User: The target is a PPC domain-containing protein from Gammaproteobacteria, possibly just one domain of it. How does this minibinder sit on it?

Target: MTLTGSYSGGGGGGNQLQNGVPVTGISGASGSTRFWIVDVPAGRSSLNIAISGGSGDADLYVRRGSQPTTSAYDCRPYRTGNNESCAFSNPQAGTWHVMLRGYSAYSGVSLVGNF

Starting design: QFFSEEDLKELDFLANIIRRNFGLSSLAAQDLEDFKKNPKSNEEDARNFARKFFKRNLSLSERKELYRKLKKLPRFGSKGKYKRIFLDVLKELQ

Structure prediction before any mutation:
Amino acid sequence: MTLTGSYSGGGGGGNQLQNGVPVTGISGASGSTRFWIVDVPAGRSSLNIAISGGSGDADLYVRRGSQPTTSAYDCRPYRTGNNESCAFSNPQAGTWHVMLRGYSAYSGVSLVGNF
Amino acid sequence: QFFSEEDLKELDFLANIIRRNFGLSSLAAQDLEDFKKNPKSNEEDARNFARKFFKRNLSLSERKELYRKLKKLPRFGSKGKYKRIFLDVLKELQ
Repeated sequence: MTLTGSYSGGGGGGNQLQNGVPVTGISGASGSTRFWIVDVPAGRSSLNIAISGGSGDADLYVRRGSQPTTSAYDCRPYRTGNNESCAFSNPQAGTWHVMLRGYSAYSGVSLVGNF
Repeated sequence: QFFSEEDLKELDFLANIIRRNFGLSSLAAQDLEDFKKNPKSNEEDARNFARKFFKRNLSLSERKELYRKLKKLPRFGSKGKYKRIFLDVLKELQ
């Protein structure tokens, strides 16, 4: 596993998204991948993971239980621009993995999970 | 399933035409392989993939050339669903 474990110097969890709290200013090179997780509790009616804004061209991938690849995912919206979302009804509890893949260099992208 | 096994063979055939006739970047080739290996389960999603793929990876002139090449192809199987989808999307993007 080649996970990049830390993007912050603080004492919080690494790249774990908090419910409804955006991660902003995300950037990456063409061909790069960056990863986050979302811990989804039991009994939630929905999970929405979305990116928005910025410049360049980033693709969103989401997978429950393990990191996505460009060919293994539960959701890959493949929409024009950096405004993409993955919606899941009655999501299974557990760890969900998020990947951004730079199709071209991108910057200023926001990522948020709501559950 | 909206797409049969015959439709998936058609997708593979058309994807190979695209790959052989246009200089795709390694990222574009990855996306085309993903489309072949993880085909969409419904027509709208297949159209959405095709729309973004063609717009992102082919110039206007390349899209017109692809339209011309696909239009000349003989019928693939009894339905030709992917050919119809690709032609419709390419016409839309003209």

Advisor: Mainly through helices 2 and 3. On helix 2, binder L27 lies against target Y103, Q30 hydrogen-bonds to R101, D31 pairs with R76 and R101, and D34 meets Y73 and R76. On helix 3, binder F49 and K52 rest against target Y78, K52 pairs with D59 and E84, R56 pairs with D57 and D59, and N57 hydrogen-bonds to Y103. Every structure and binding outcome here is computed, not measured.

User: What is the expected affinity change for S26K?

Advisor: An increase. Neither serine nor lysine at this helix 2 position keeps a contact with the target. Neighbouring binder L27 newly leans on target R101, so the benefit may be indirect. S26K enters the parent sequence, the best design so far, on which each mutant is built and judged.

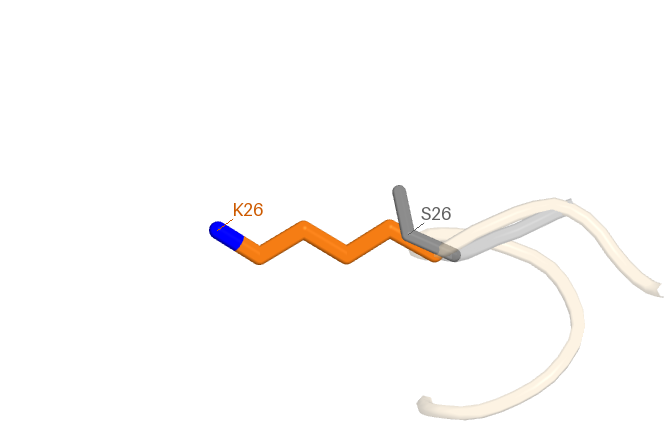
S26K, with the old side chain gray and the new one orange; target residues, blue in close-ups, are too distant to appear here. The close-ups each come from a single predicted structure, whose polar contacts are dashed; only those that persist from model to model count as bonds in the text.

User: Is predicted binding diminished by Q30E?

Advisor: Yes, diminished. The binder's hydrogen bond to target R101 becomes a salt bridge, but L27 loses its packing against that arginine. The new charge pair may not repay the disturbance, so Q30 stays.

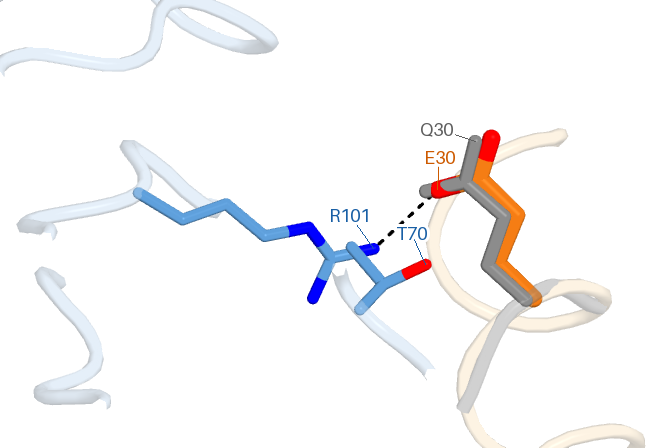
Q30E with target T70 and R101.

User: Is the F49V mutant a weaker or stronger partner?

Advisor: Much weaker, the prediction says. Valine on helix 3 still reaches target Y78, but probably covers its ring less well than phenylalanine does.

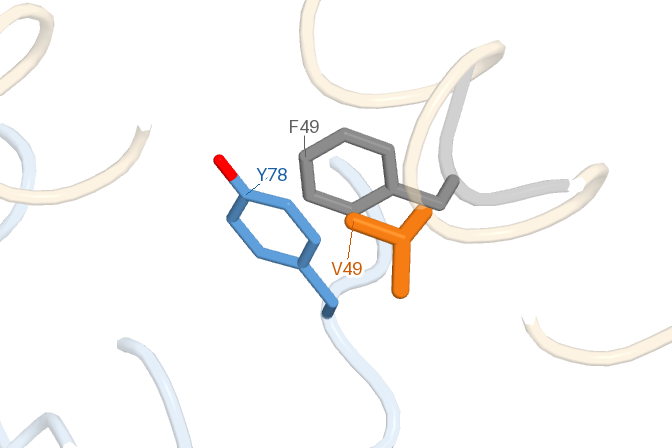
F49V with target Y78.

User: What affinity change is expected from N57Y?

Advisor: A large decrease. Binder N57 hydrogen-bonds to target Y103, and with tyrosine there the complex cannot be placed reliably. The ring may be too bulky for a spot that suits a small amide.

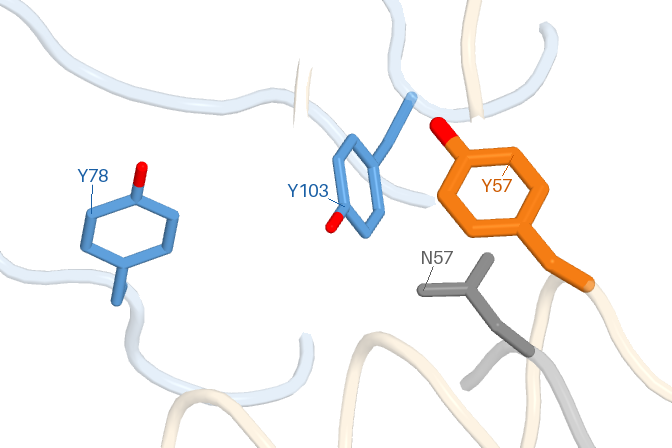
N57Y with target Y78 and Y103.

User: Does D31I diminish modelled binding?

Advisor: Yes, greatly, and no dependable binding arrangement emerges. Although close to the target's acidic D59, binder D31 forms salt bridges with R76 and R101 and hydrogen-bonds to Y78. Isoleucine can do neither, presumably leaving the arginines without their partner.

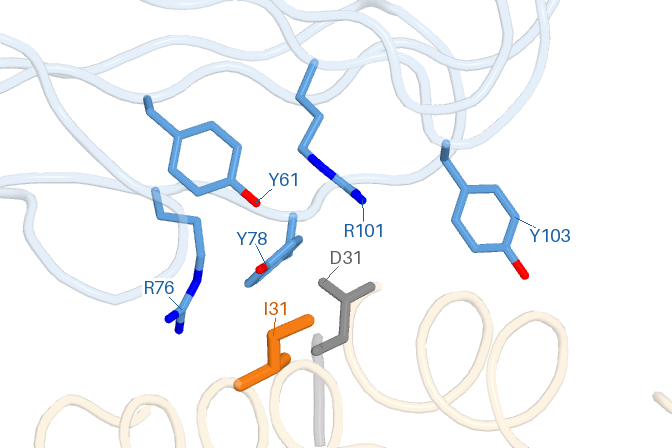
D31I with target R76, Y78 and R101.

User: Is K40S predicted to bind more weakly or more strongly?

Advisor: Far more weakly. This binder loop lysine only grazes target Y73 and R76, and serine makes no lasting contact. Elsewhere, L27 loses its hold on target R101, and D31 its hydrogen bond to Y78. The lysine may help position helix 2, though its own contacts hardly explain such a drop.

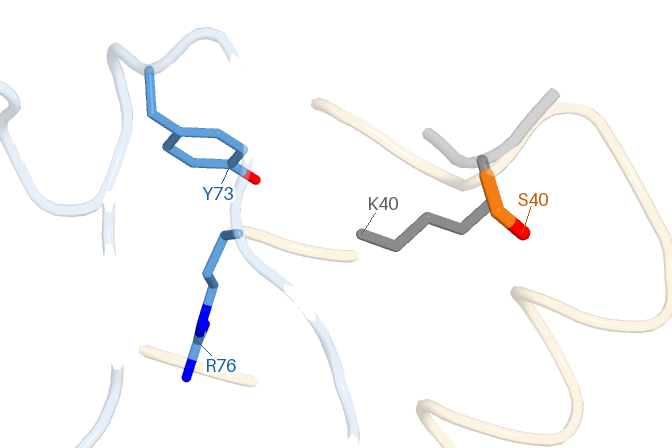
K40S with target Y73 and R76.

User: What is the expected change for L27A with D31E?

Advisor: A large decrease in affinity, with the binder's placement uncertain. In the parent sequence, L27 nestles against target G31, R101 and Y103. Alanine offers less surface, while glutamate keeps the charge of binder D31 but extends its reach. Either mutation could be responsible.

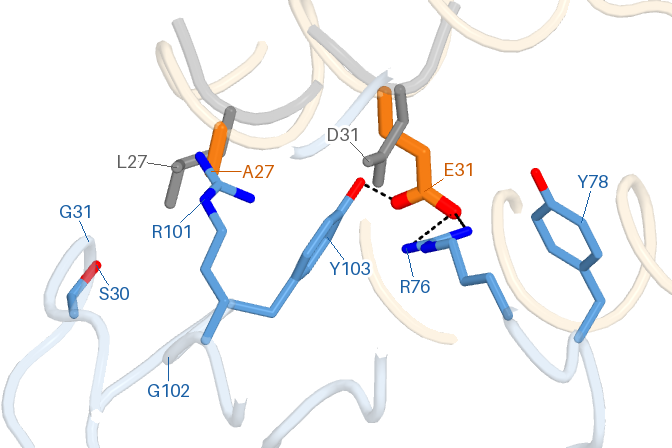
L27A and D31E with target G31, R76, R101 and Y103.

User: Is predicted binding diminished in the D34N mutant?

Advisor: Yes, severely. Binder D34 rests against and hydrogen-bonds to target Y73, and forms a salt bridge with R76. Asparagine keeps the shape without the charge, but the model finds no convincing complex, so no new contacts reveal the cause.

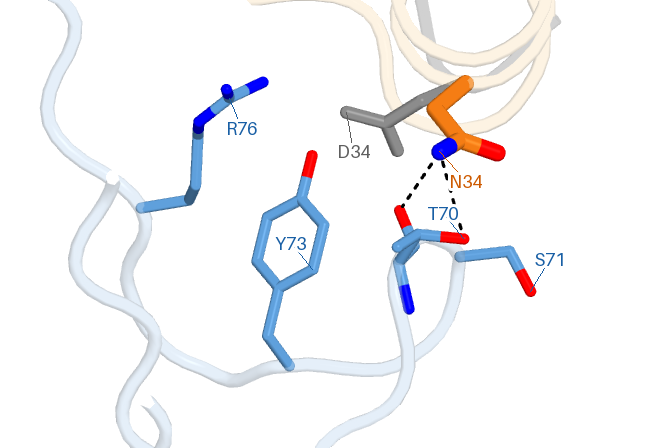
D34N with target Y73 and R76.

User: Does D34G make a weaker or stronger partner?

Advisor: Stronger, it appears from the prediction. Glycine gives up the R76 salt bridge and hydrogen-bonds to target Y73 through its backbone. Binder Q30 gains contact with target T70, while D31 lets go of Y78. Lost charge alone therefore cannot explain the asparagine result; having no side chain may let helix 2 settle closer to the target loop. D34G joins the parent sequence.

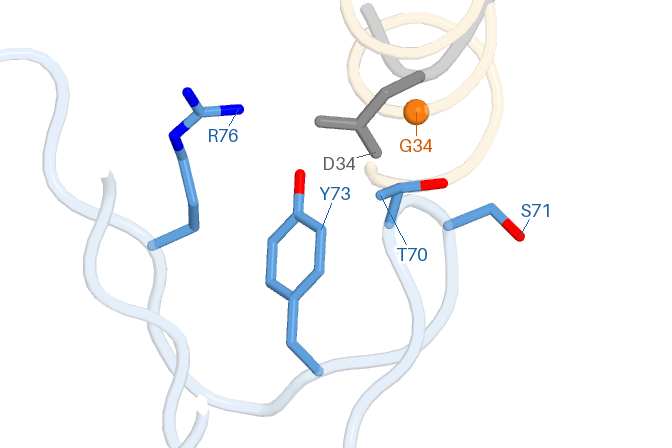
D34G with target T70, Y73 and R76.

User: How is affinity expected to change with A28Q?

Advisor: It falls sharply. Both residues merely brush target Y103. Binder K40 gains a salt bridge with target D74, but L27 loses its contacts with R101, and Q30 leaves T70. The longer side chain may shift helix 2.

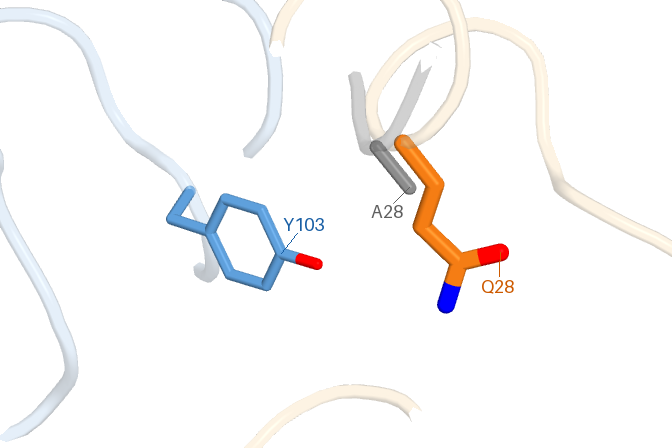
A28Q with target Y103.

User: Is modelled binding diminished by R56V?

Advisor: Yes, heavily. Valine still touches target Y103 but forfeits the salt bridges to D57 and D59, which apparently outweigh the arginine's closeness to target R76 and R101. Binder K37 and N38 gain contacts around target S71, while L27 and Q30 lose some of theirs.

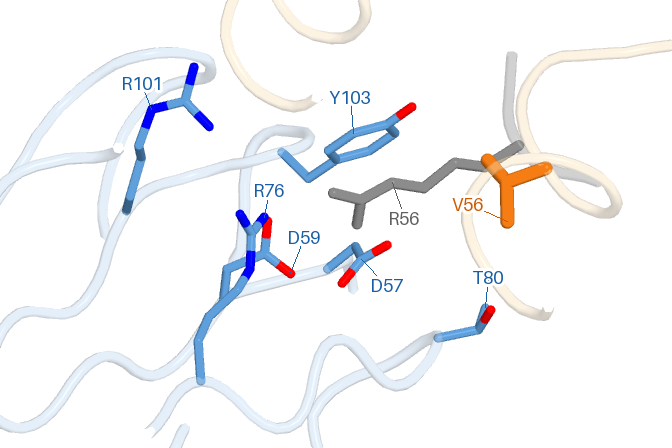
R56V with target D57, D59 and Y103.

User: Is the mutant with N21D and L27N weaker or stronger?

Advisor: Much weaker, by prediction. Binder position 21, on helix 1, stays off the target. N27 adds hydrogen bonds to target S30 and the Y103 backbone, but loses leucine's packing against G31 and R101. Polar bonds may be a poor substitute here, though N21D could also contribute.

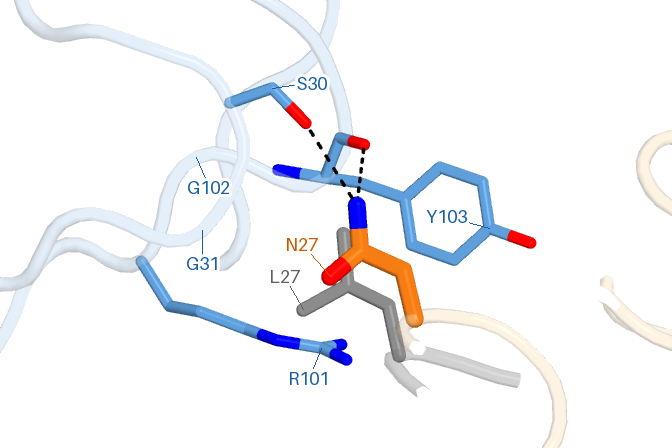
L27N with target S30, G31, R101 and Y103.

User: What affinity change is expected for F35K with F49V?

Advisor: A large decrease, without a trustworthy docked structure. In the parent sequence, binder F35 skims target Y73 and Y78, and F49 lies against Y78. Both rings are removed, but F49V was already damaging alone, so the lysine's share is unknown.

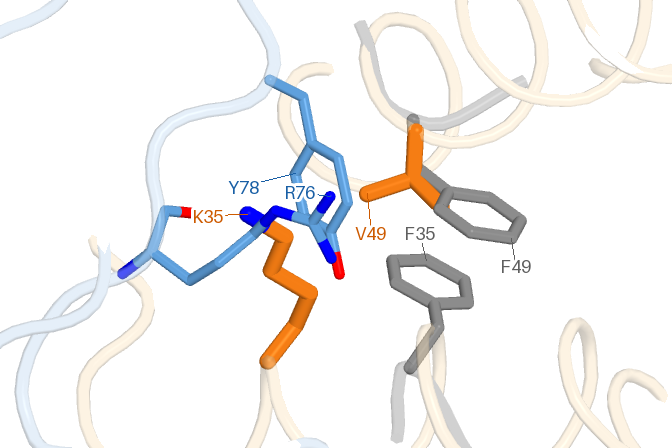
F35K and F49V, laid onto the earlier design's pose, with target R76 and Y78.

User: Does K40H diminish predicted binding?

Advisor: Yes. The lysine's faint contact, now with target Y78, disappears. Binder D31 regains Y78, but Q30 loses target T70. As with serine, the effect seems indirect.

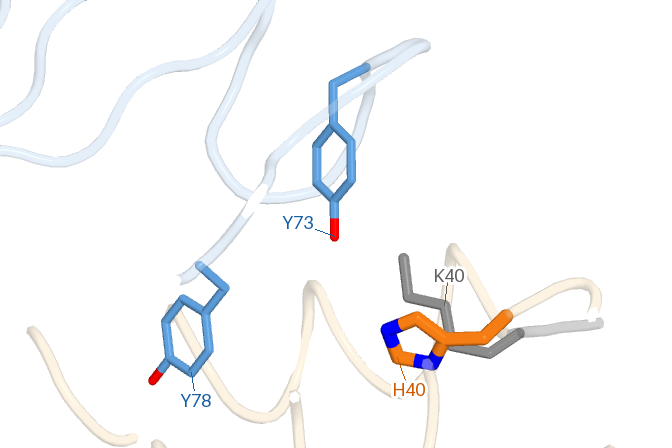
K40H with target Y73 and Y78.

User: Do G34F and R56W together give a weaker or stronger partner?

Advisor: A far weaker one is predicted, with no settled way of binding. Phenylalanine adds bulk where the binder's backbone meets target Y73, and tryptophan cannot form salt bridges with target D57 and D59. Their effects cannot be separated.

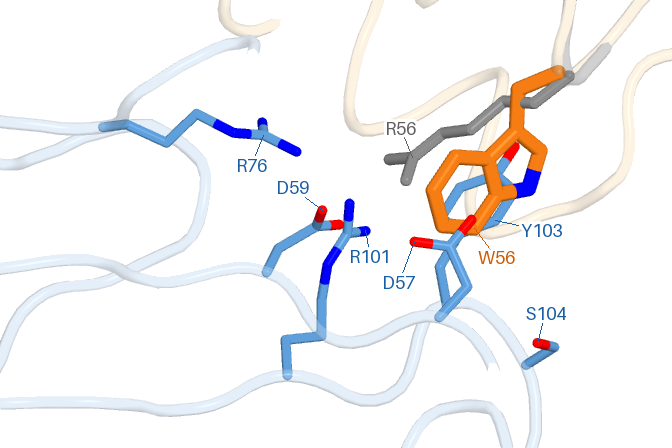
R56W, laid onto the earlier design's pose, with target D57, D59 and Y103.

User: What is the expected affinity change for D45E with K52M?

Advisor: An increase. On helix 3, binder E45 reaches target Y78, where aspartate made no steady contact. M52 gives up lysine's salt bridges to D59 and E84 and its hydrogen bond to the R79 backbone, and lies against R76 as well as Y78 and R79. An uncharged chain may suit these arginine neighbours, but neither mutation can be credited alone. Both enter the parent sequence.

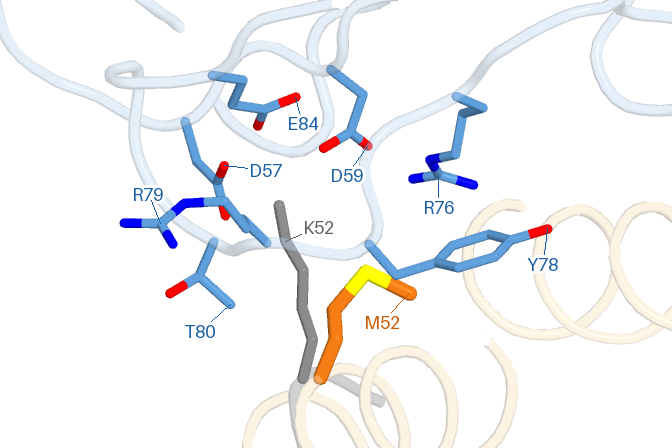
K52M with target D59, R76, Y78, R79 and E84.

User: Is computed binding diminished by D31V?

Advisor: Yes, drastically, and the binder finds no clear placement. Like isoleucine, valine cannot replace the salt bridges to target R76 and R101, which suggests that they still matter in this parent sequence.

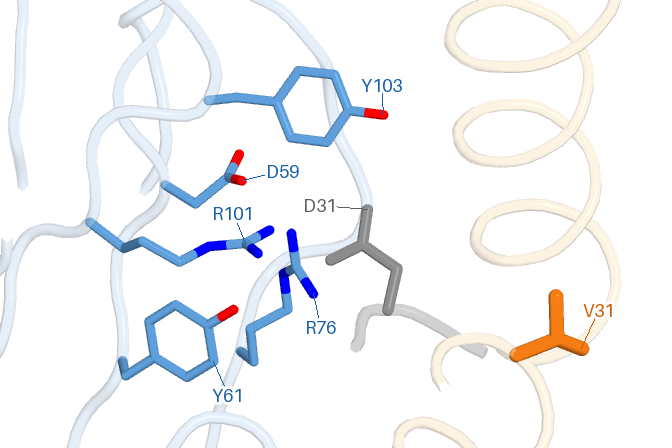
D31V, laid onto the earlier design's pose, with target D59, R76 and R101.

User: Is the mutant with A28I and F35M a weaker or stronger partner?

Advisor: Weaker, it appears in the model. Binder I28 makes fuller contact with target Y103, but M35 only skims Y73 and Y78, whereas F35 now sits against Y78. Binder M52 also loses target R76, and N57 its hydrogen bond to Y103. Crowding at 28 or the missing ring at 35 could be the cause.

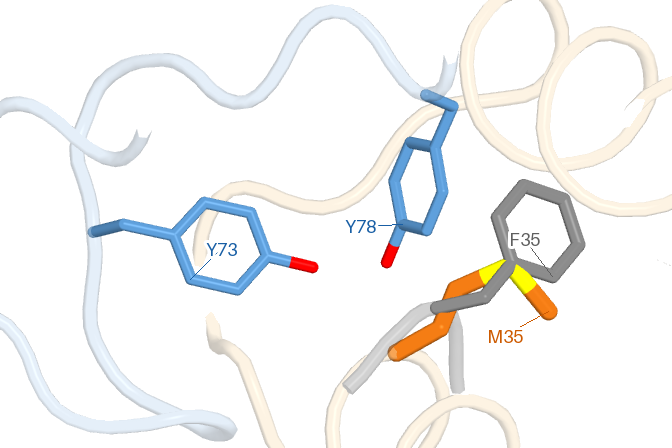
F35M with target Y73 and Y78.

User: What does D31Y do to expected affinity?

Advisor: It lowers it greatly, leaving the complex unresolved. Tyrosine can hydrogen-bond, but it is bulky and neutral, and probably cannot stand in for a compact carboxylate between target R76 and R101.

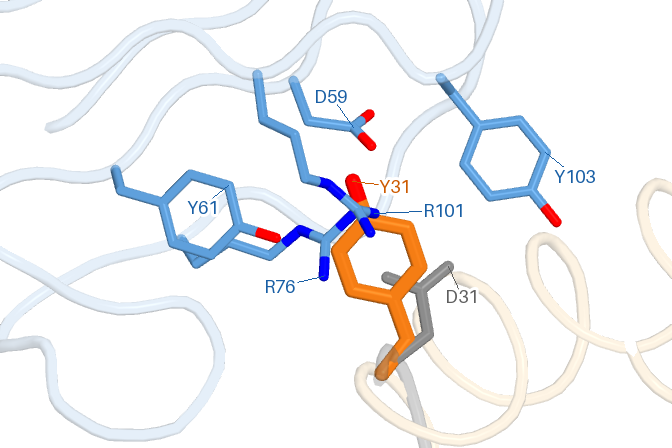
D31Y, laid onto the earlier design's pose, with target D59, R76 and R101.

User: Which design is best overall?

Advisor: The one carrying S26K, D34G, D45E and K52M. It is predicted to bind far better than the start, with a confidently modelled interface.

Final design: QFFSEEDLKELDFLANIIRRNFGLSKLAAQDLEGFKKNPKSNEEEARNFARMFFKRNLSLSERKELYRKLKKLPRFGSKGKYKRIFLDVLKELQ

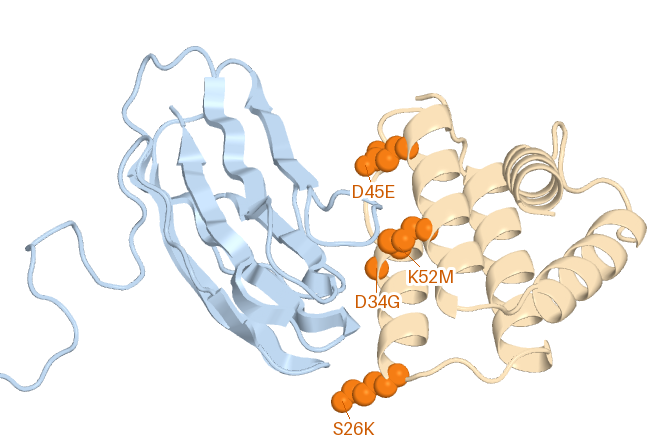
The final complex, with the target pale blue, the binder pale orange and the side chains that differ from the start as orange spheres.

User: What does this target want from a binder?

Advisor: The predictions favor charge matched at two places: binder D31 against target R76 and R101, and binder R56 against target D57 and D59. Around target Y78, they favor a ring at binder position 49, accompanied by F35, E45 and M52, whose separate contributions are unresolved. Near target R101 and Y103, they favor leucine at 27, neutral glutamine at 30, small alanine at 28 and asparagine at 57. Glycine at 34 is preferred beside target Y73, and lysines at 26 and 40 seem to help indirectly.

They argue against neutral replacements at 31 or 56, a smaller side chain at 49, and added bulk at 28 or 57. An extra salt bridge or hydrogen bond is not enough in itself, since several mutants gain one, lose packing nearby and are predicted to bind more weakly.